# Mutations at the interface of an antibody Fv and a cytoskeletal protein

The starting design was an antibody Fv modelled against the strands and loops of a polymer-forming cytoskeletal protein from candidate division MSBL1. All structures and binding outcomes here were computed, not measured.

Target: MGSEENKTVEYSGDVSGDYSGDFEVTVDFEKGRVEGTFRGGGFGIDVTGSVSDKGIKAEGSVMGQTVKISGKVSEDRSSIEGKWEVPRFGSGEWKGTKSQ

Starting design: VH: EVQLVESGAEVKKPGASVKVSCKASGYNLRGHLVHWVRQAPGQRLEWMGWILPRAGATKYSQKFQDRVTITRDTSASTAYMELSSLRSEDTAIYYCARLKEPKRRRGRRRYSNYFDYWGQGTLVTVSS VL: QSALTQPASVSGSPGQSITISCTGTSSDKRINDGVSWFQQHPGKAPKLMLYDVSIRPSGVSSRFSGSKSGNTASLTISGLQAEDEADYYCSSDAKDNVMVFGGGTKLTVL

With each chain numbered sequentially, heavy-chain CDR-H2 supplied most contacts. Its Trp50 lay against target Phe43 and Met63, Leu52 against target Tyr19 and Phe89, and Ala55 and Ala57 against that same Phe89. Heavy-chain Arg54 formed a salt bridge with target Asp18, while light-chain Asn97 hydrogen-bonded to the backbone of target Gly42.

## Heavy-chain Trp50Ile/Lys103Gln

Trp50 covered target Phe43 and Met63, while Lys103 in CDR-H3 grazed target Arg39. Predicted binding strength for Trp50Ile/Lys103Gln was lower than for the start, which remained the working design. No reliable pose emerged. Losing the broad indole ring was a plausible cause, although neither mutation was tested alone.

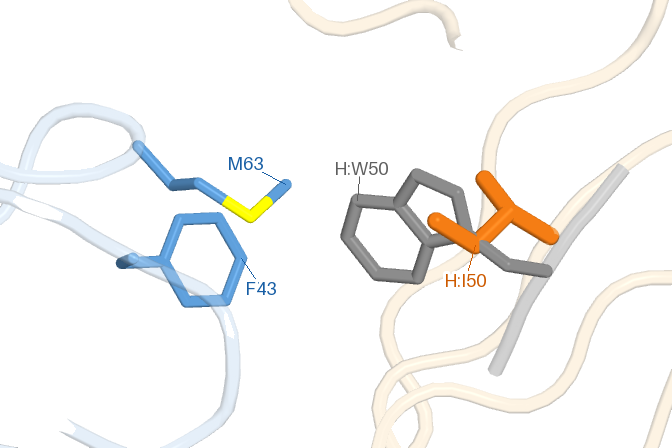
Heavy-chain Trp50Ile overlaid on the earlier pose, with the old side chain gray, the new orange, and target Phe43 and Met63 blue. Throughout, dashed lines are the polar contacts of just the one model drawn; the text follows the consensus of the predictions, so the two can differ.

## Light-chain Lys95Glu

Lys95 in CDR-L3 brushed target Phe43. With Lys95Glu, the target was predicted to find the Fv an essentially unchanged partner, and the mutation was set aside. The pose shifted and glutamate made no lasting contact, suggesting that charge mattered little here.

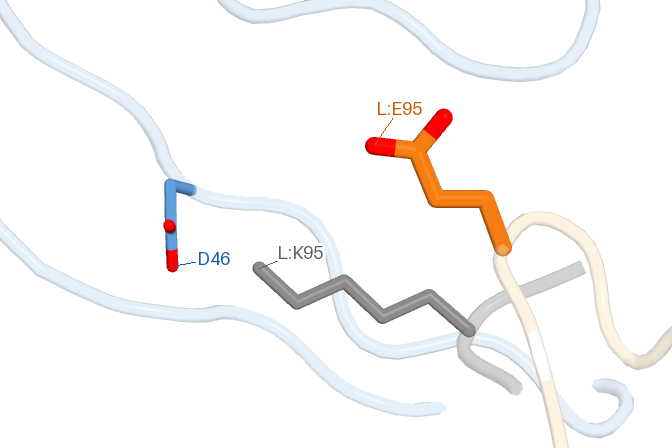
Light-chain Lys95Glu with target Asp46.

## Heavy-chain Leu33Ile

Leu33 in CDR-H1 only just reached target Gly41. Once Leu33Ile was made, the binder was predicted to grip far more tightly, and it became the working design. In a shifted pose, isoleucine rested against target Phe43, and CDR-H3 gained contacts with target Asp22, Arg39 and Phe43. Branching nearer the backbone probably fitted the aromatic ring better and helped reseat the Fv.

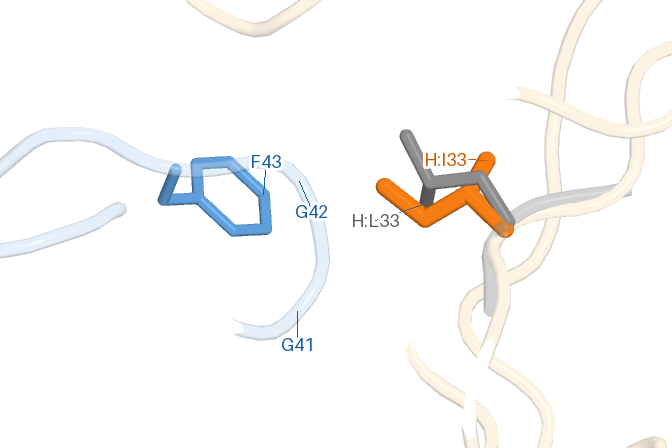
Heavy-chain Leu33Ile with target Gly41, Gly42 and Phe43.

## Heavy-chain Ile33Phe

Ile33 sat against target Phe43. Computed binding strength for Ile33Phe was far lower than for the working design. The variant could not be placed reliably, perhaps because a rigid ring crowded the target loop.

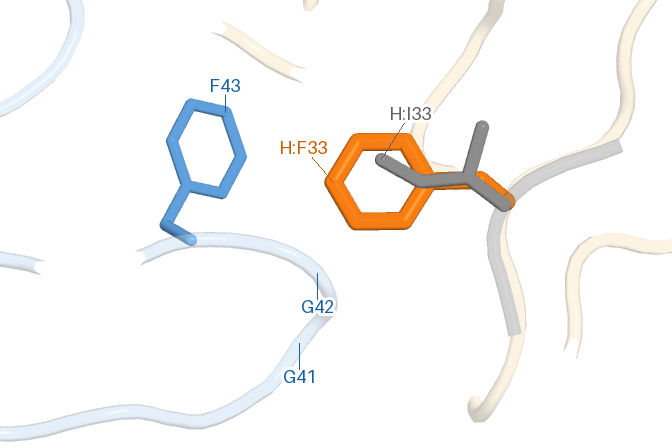
Heavy-chain Ile33Phe with target Gly41, Gly42 and Phe43.

## Heavy-chain Glu101Gln/light-chain Lys95Glu

Heavy-chain Glu101 in CDR-H3 touched target Gly42 and hydrogen-bonded to the Phe43 backbone; light-chain Lys95 had no stable contact. With Glu101Gln/Lys95Glu, the target was expected to find a tighter partner, and both mutations were kept.

Gln101 hydrogen-bonded to the target backbone at Gly40, Gly42 and Phe43 and lay against target Arg39, while Glu95 stayed unengaged. Elsewhere, light-chain Asp96 reached target Met63. Since Lys95Glu alone had been neutral in an earlier background, glutamine probably explained the gain. Unlike a carboxylate, its amide both donates and accepts hydrogen bonds, which suits exposed backbone.

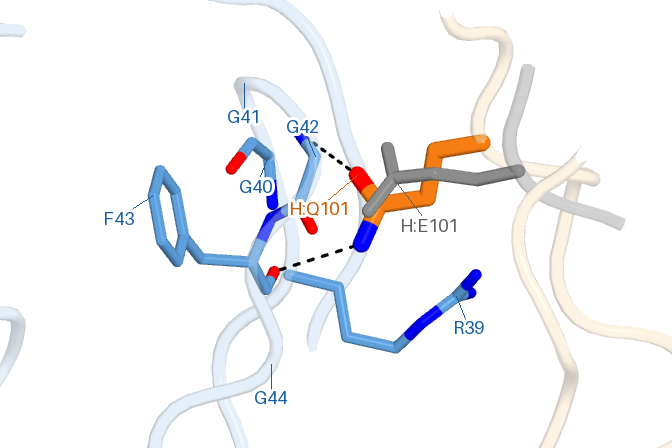
Heavy-chain Glu101Gln with target Arg39 through Gly44.

## Heavy-chain Gln101Tyr/light-chain Asn97Thr

Heavy-chain Gln101 bonded along the target's glycine-rich loop, and light-chain Asn97 to its Gly42. Once Gln101Tyr/Asn97Thr was made, the modelled grip was far looser than the working design's. Threonine preserved the Gly42 bond, whereas tyrosine merely leaned on target Gly41, making the lost amide network the likelier cause.

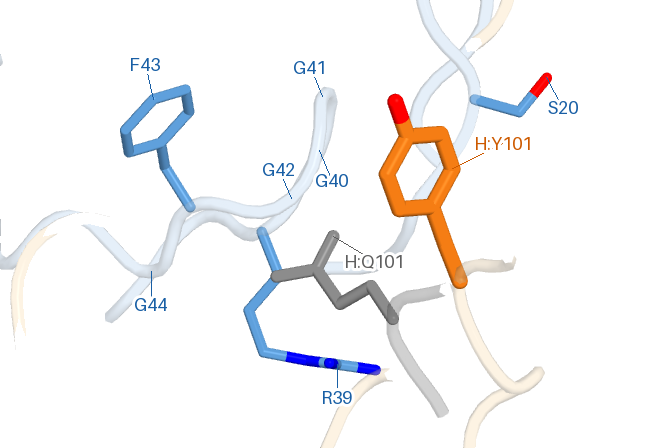
Heavy-chain Gln101Tyr with target Ser20 and Arg39 through Gly44.

## Heavy-chain Pro102Glu

The backbone of Pro102 in CDR-H3 hydrogen-bonded to target Arg39. Predicted binding strength for Pro102Glu seemed level with the working design, which kept proline. Glutamate found no steady partner and heavy-chain Arg104 left target Asp22. New contacts may have compensated, including heavy-chain Lys103 with target Asp22 and heavy-chain Arg110 with target Glu24.

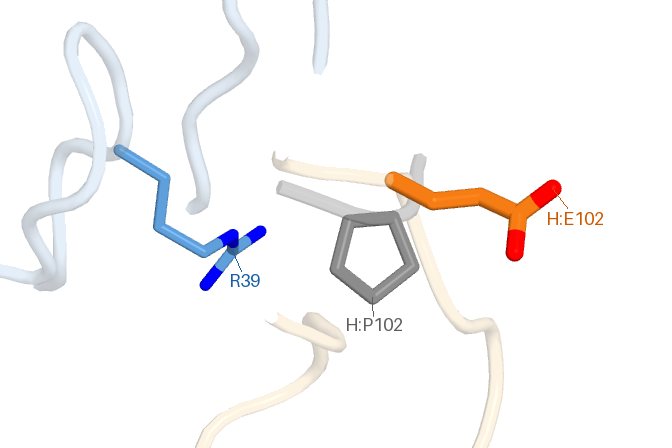
Heavy-chain Pro102Glu with target Arg39.

## Heavy-chain Arg54Ser

Arg54 lay across target Asp18 and Tyr19, pairing with the aspartate's charge. With Arg54Ser, the target was predicted to find an equivalent partner, and arginine stayed. Serine touched and hydrogen-bonded to target Tyr19, possibly offsetting the lost salt bridge.

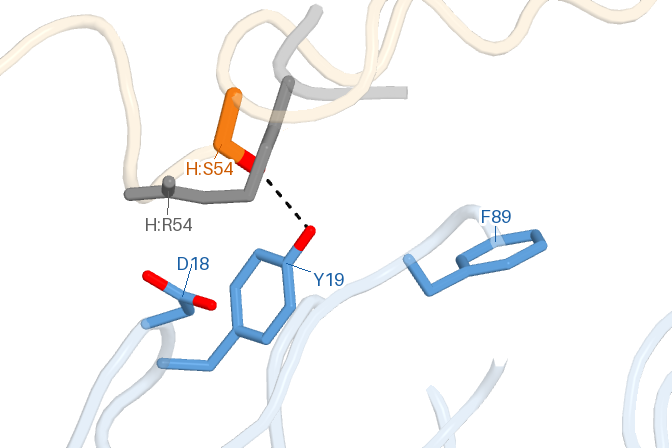
Heavy-chain Arg54Ser with target Asp18, Tyr19 and Phe89.

## Heavy-chain Ala57Val/Arg104Gly

Ala57 touched target Phe89, while Arg104 in CDR-H3 contacted target Asp22 and formed a salt bridge with target Glu24. Once Ala57Val/Arg104Gly was made, the binder was expected to grip more tightly, and both mutations entered the working design.

Valine remained on target Phe89, glycine kept the backbone hydrogen bond to target Asp22, and heavy-chain Lys103 gained a salt bridge with target Asp14. A larger nonpolar surface, a more adaptable loop, or both could have contributed.

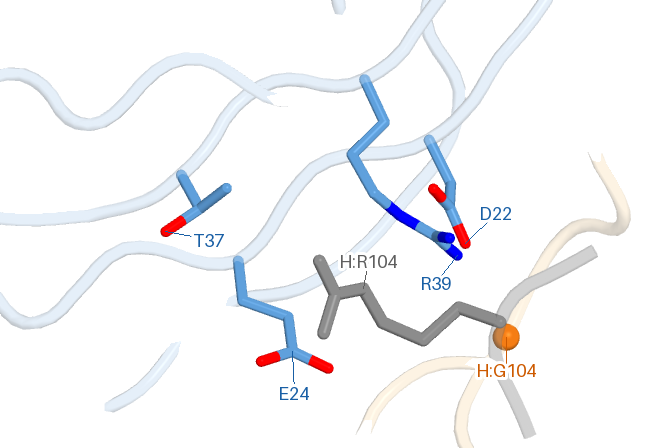
Heavy-chain Arg104Gly with target Asp22, Glu24, Thr37 and Arg39.

## Heavy-chain Thr58Val

Thr58 in CDR-H2 skimmed target Met63. Modelled binding strength for Thr58Val was about level with the working design, and the mutation was dropped. Valine's contact was equally marginal, so exchanging a hydroxyl for a methyl apparently mattered little.

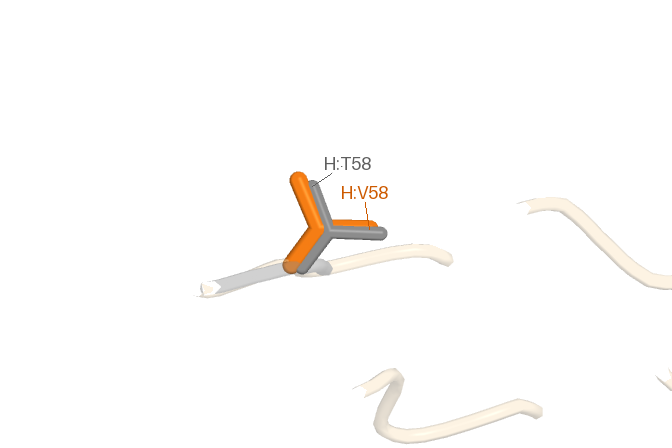
Heavy-chain Thr58Val, with no target residue near enough to draw.

## Heavy-chain Leu52Ile

Leu52 bridged target Tyr19 and Phe89. With Leu52Ile, the target was predicted to find a far looser partner than the working design. Isoleucine kept target Phe89 but exchanged Tyr19 for Phe43. This suggested that reaching the tyrosine from between these rings depended on leucine's more distant branch.

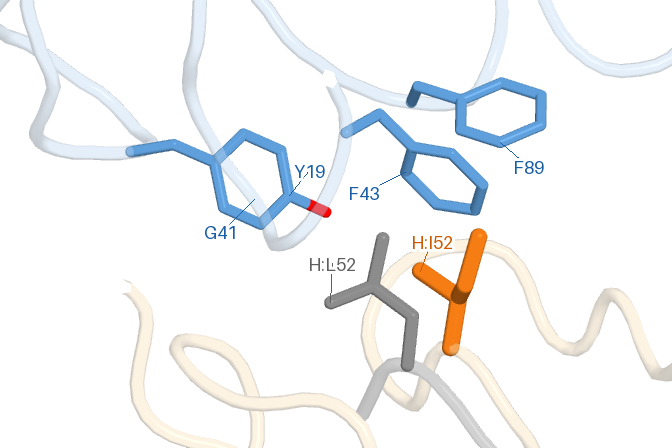
Heavy-chain Leu52Ile with target Tyr19, Gly41, Phe43 and Phe89.

## Heavy-chain Leu52Tyr/Arg110Lys

Leu52 touched target Tyr19 and Phe89; Arg110 in CDR-H3 paired with target Glu24 and lay against the like-charged target Arg39. Once Leu52Tyr/Arg110Lys was made, the computed grip was far looser than the working design's.

Tyrosine contacted target Tyr19, Phe43 and Phe89 and hydrogen-bonded to the first, while lysine lost the salt bridge. That loss, or strain from the bulkier ring, may have outweighed the added contacts.

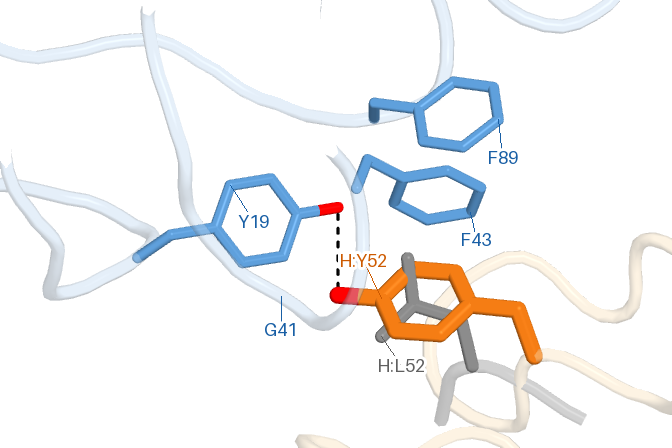
Heavy-chain Leu52Tyr with target Tyr19, Gly41, Phe43 and Phe89.

## Heavy-chain Ile33Arg

Ile33 supplied a nonpolar contact with target Phe43. Predicted binding strength for Ile33Arg fell far below the working design's. No dependable pose was found; a long, charged side chain was probably hard to bury here.

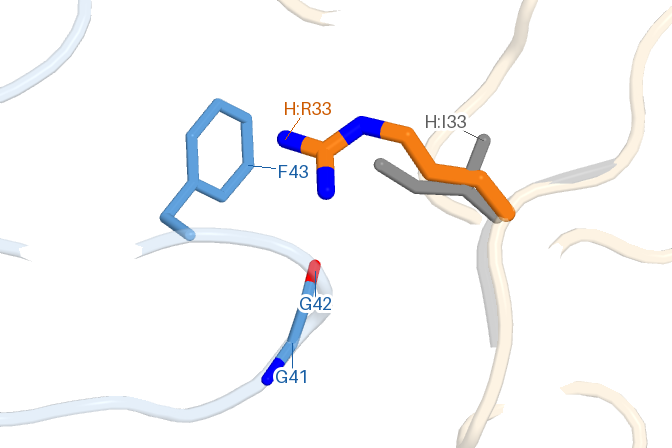
Heavy-chain Ile33Arg overlaid on the earlier pose, with target Gly41, Gly42 and Phe43.

## Heavy-chain Pro102Tyr

Pro102 held target Arg39 through its backbone. With Pro102Tyr, the target was expected to find a much looser partner than the working design. Tyrosine made no persistent contact, and neighbouring residues lost bonds to target Asp14, Asp22 and Gly40. Because glutamate had surrendered the Arg39 bond without penalty, wider disturbance of CDR-H3 seemed the better explanation.

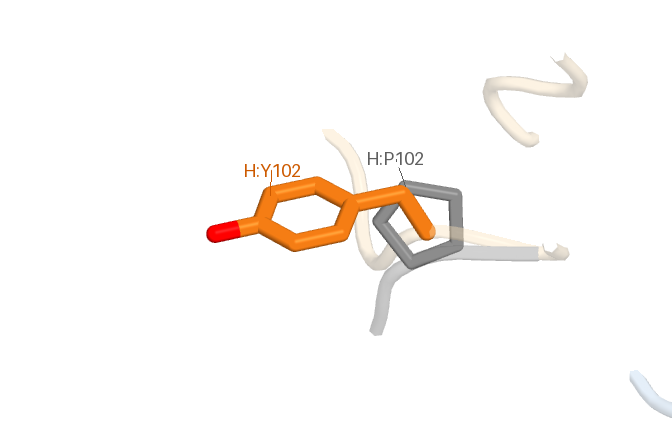
Heavy-chain Pro102Tyr, with no target residue near enough to draw.

## Heavy-chain Leu99Trp/Arg105Lys

In CDR-H3, Leu99 grazed target Gly42 and Arg105 formed a salt bridge with target Glu24. Once Leu99Trp/Arg105Lys was made, the predicted grip roughly matched the working design's, and neither mutation was kept. Tryptophan stayed peripheral and lysine preserved the charge pair, which probably explained the tolerance.

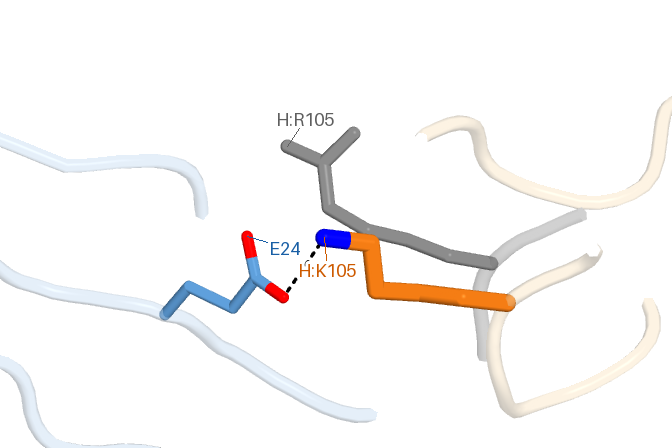
Heavy-chain Arg105Lys with target Glu24.

## Heavy-chain Ile33Val/Gly104Lys

Ile33 rested on target Phe43, and the Gly104 backbone bonded to target Asp22. Computed binding strength for Ile33Val/Gly104Lys was lower than for the working design. The shorter valine only brushed target Gly41 and Phe43, while lysine lost the backbone bond and scarcely reached target Arg39. Either change could have been responsible.

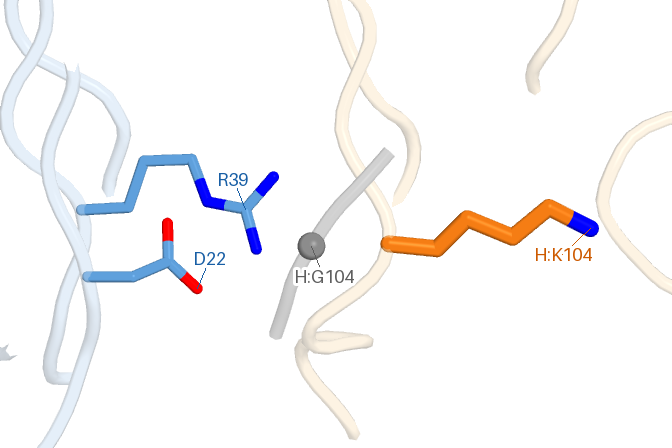
Heavy-chain Gly104Lys with target Asp22 and Arg39.

## Heavy-chain Leu33Ile/Ala57Val/Glu101Gln/Arg104Gly with light-chain Lys95Glu

The best design carried these mutations. Its interface was modelled with confidence, and it was predicted to bind far more strongly than the start.

Final design: VH: EVQLVESGAEVKKPGASVKVSCKASGYNLRGHIVHWVRQAPGQRLEWMGWILPRAGVTKYSQKFQDRVTITRDTSASTAYMELSSLRSEDTAIYYCARLKQPKGRRGRRRYSNYFDYWGQGTLVTVSS VL: QSALTQPASVSGSPGQSITISCTGTSSDKRINDGVSWFQQHPGKAPKLMLYDVSIRPSGVSSRFSGSKSGNTASLTISGLQAEDEADYYCSSDAEDNVMVFGGGTKLTVL

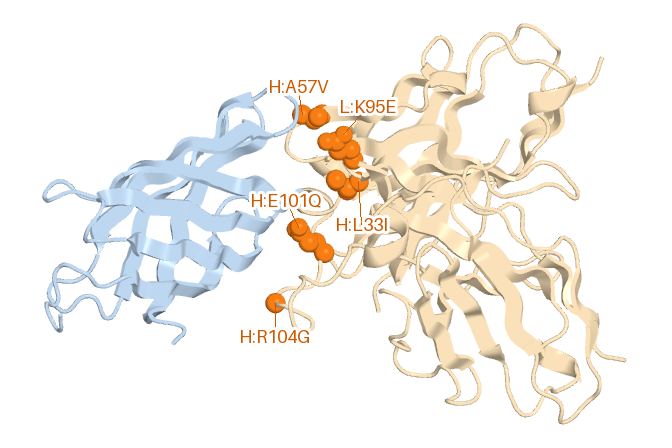
The final complex, with the target pale blue, the binder pale orange and the mutated side chains as orange spheres.

The predictions favored precisely shaped nonpolar side chains on the heavy chain: Ile33 against target Phe43, Leu52 between target Tyr19 and Phe89, and probably Trp50 over target Phe43 and Met63, with a small aliphatic residue at position 57. They also favored an amide at heavy-chain position 101 for the target's glycine-rich loop. The best model placed heavy-chain Lys103 by target Asp14, the Gly104 backbone by target Asp22, and heavy-chain Arg105 and Arg110 by target Glu24.

Heavy-chain positions 54, 58, 99 and 105 and light-chain position 95 tolerated the substitutions tried. On the heavy chain, the predictions disfavored phenylalanine or arginine at 33, isoleucine at 52 and tyrosine at 102. Paired mutations also argued, less directly, against tyrosine at 52 or 101.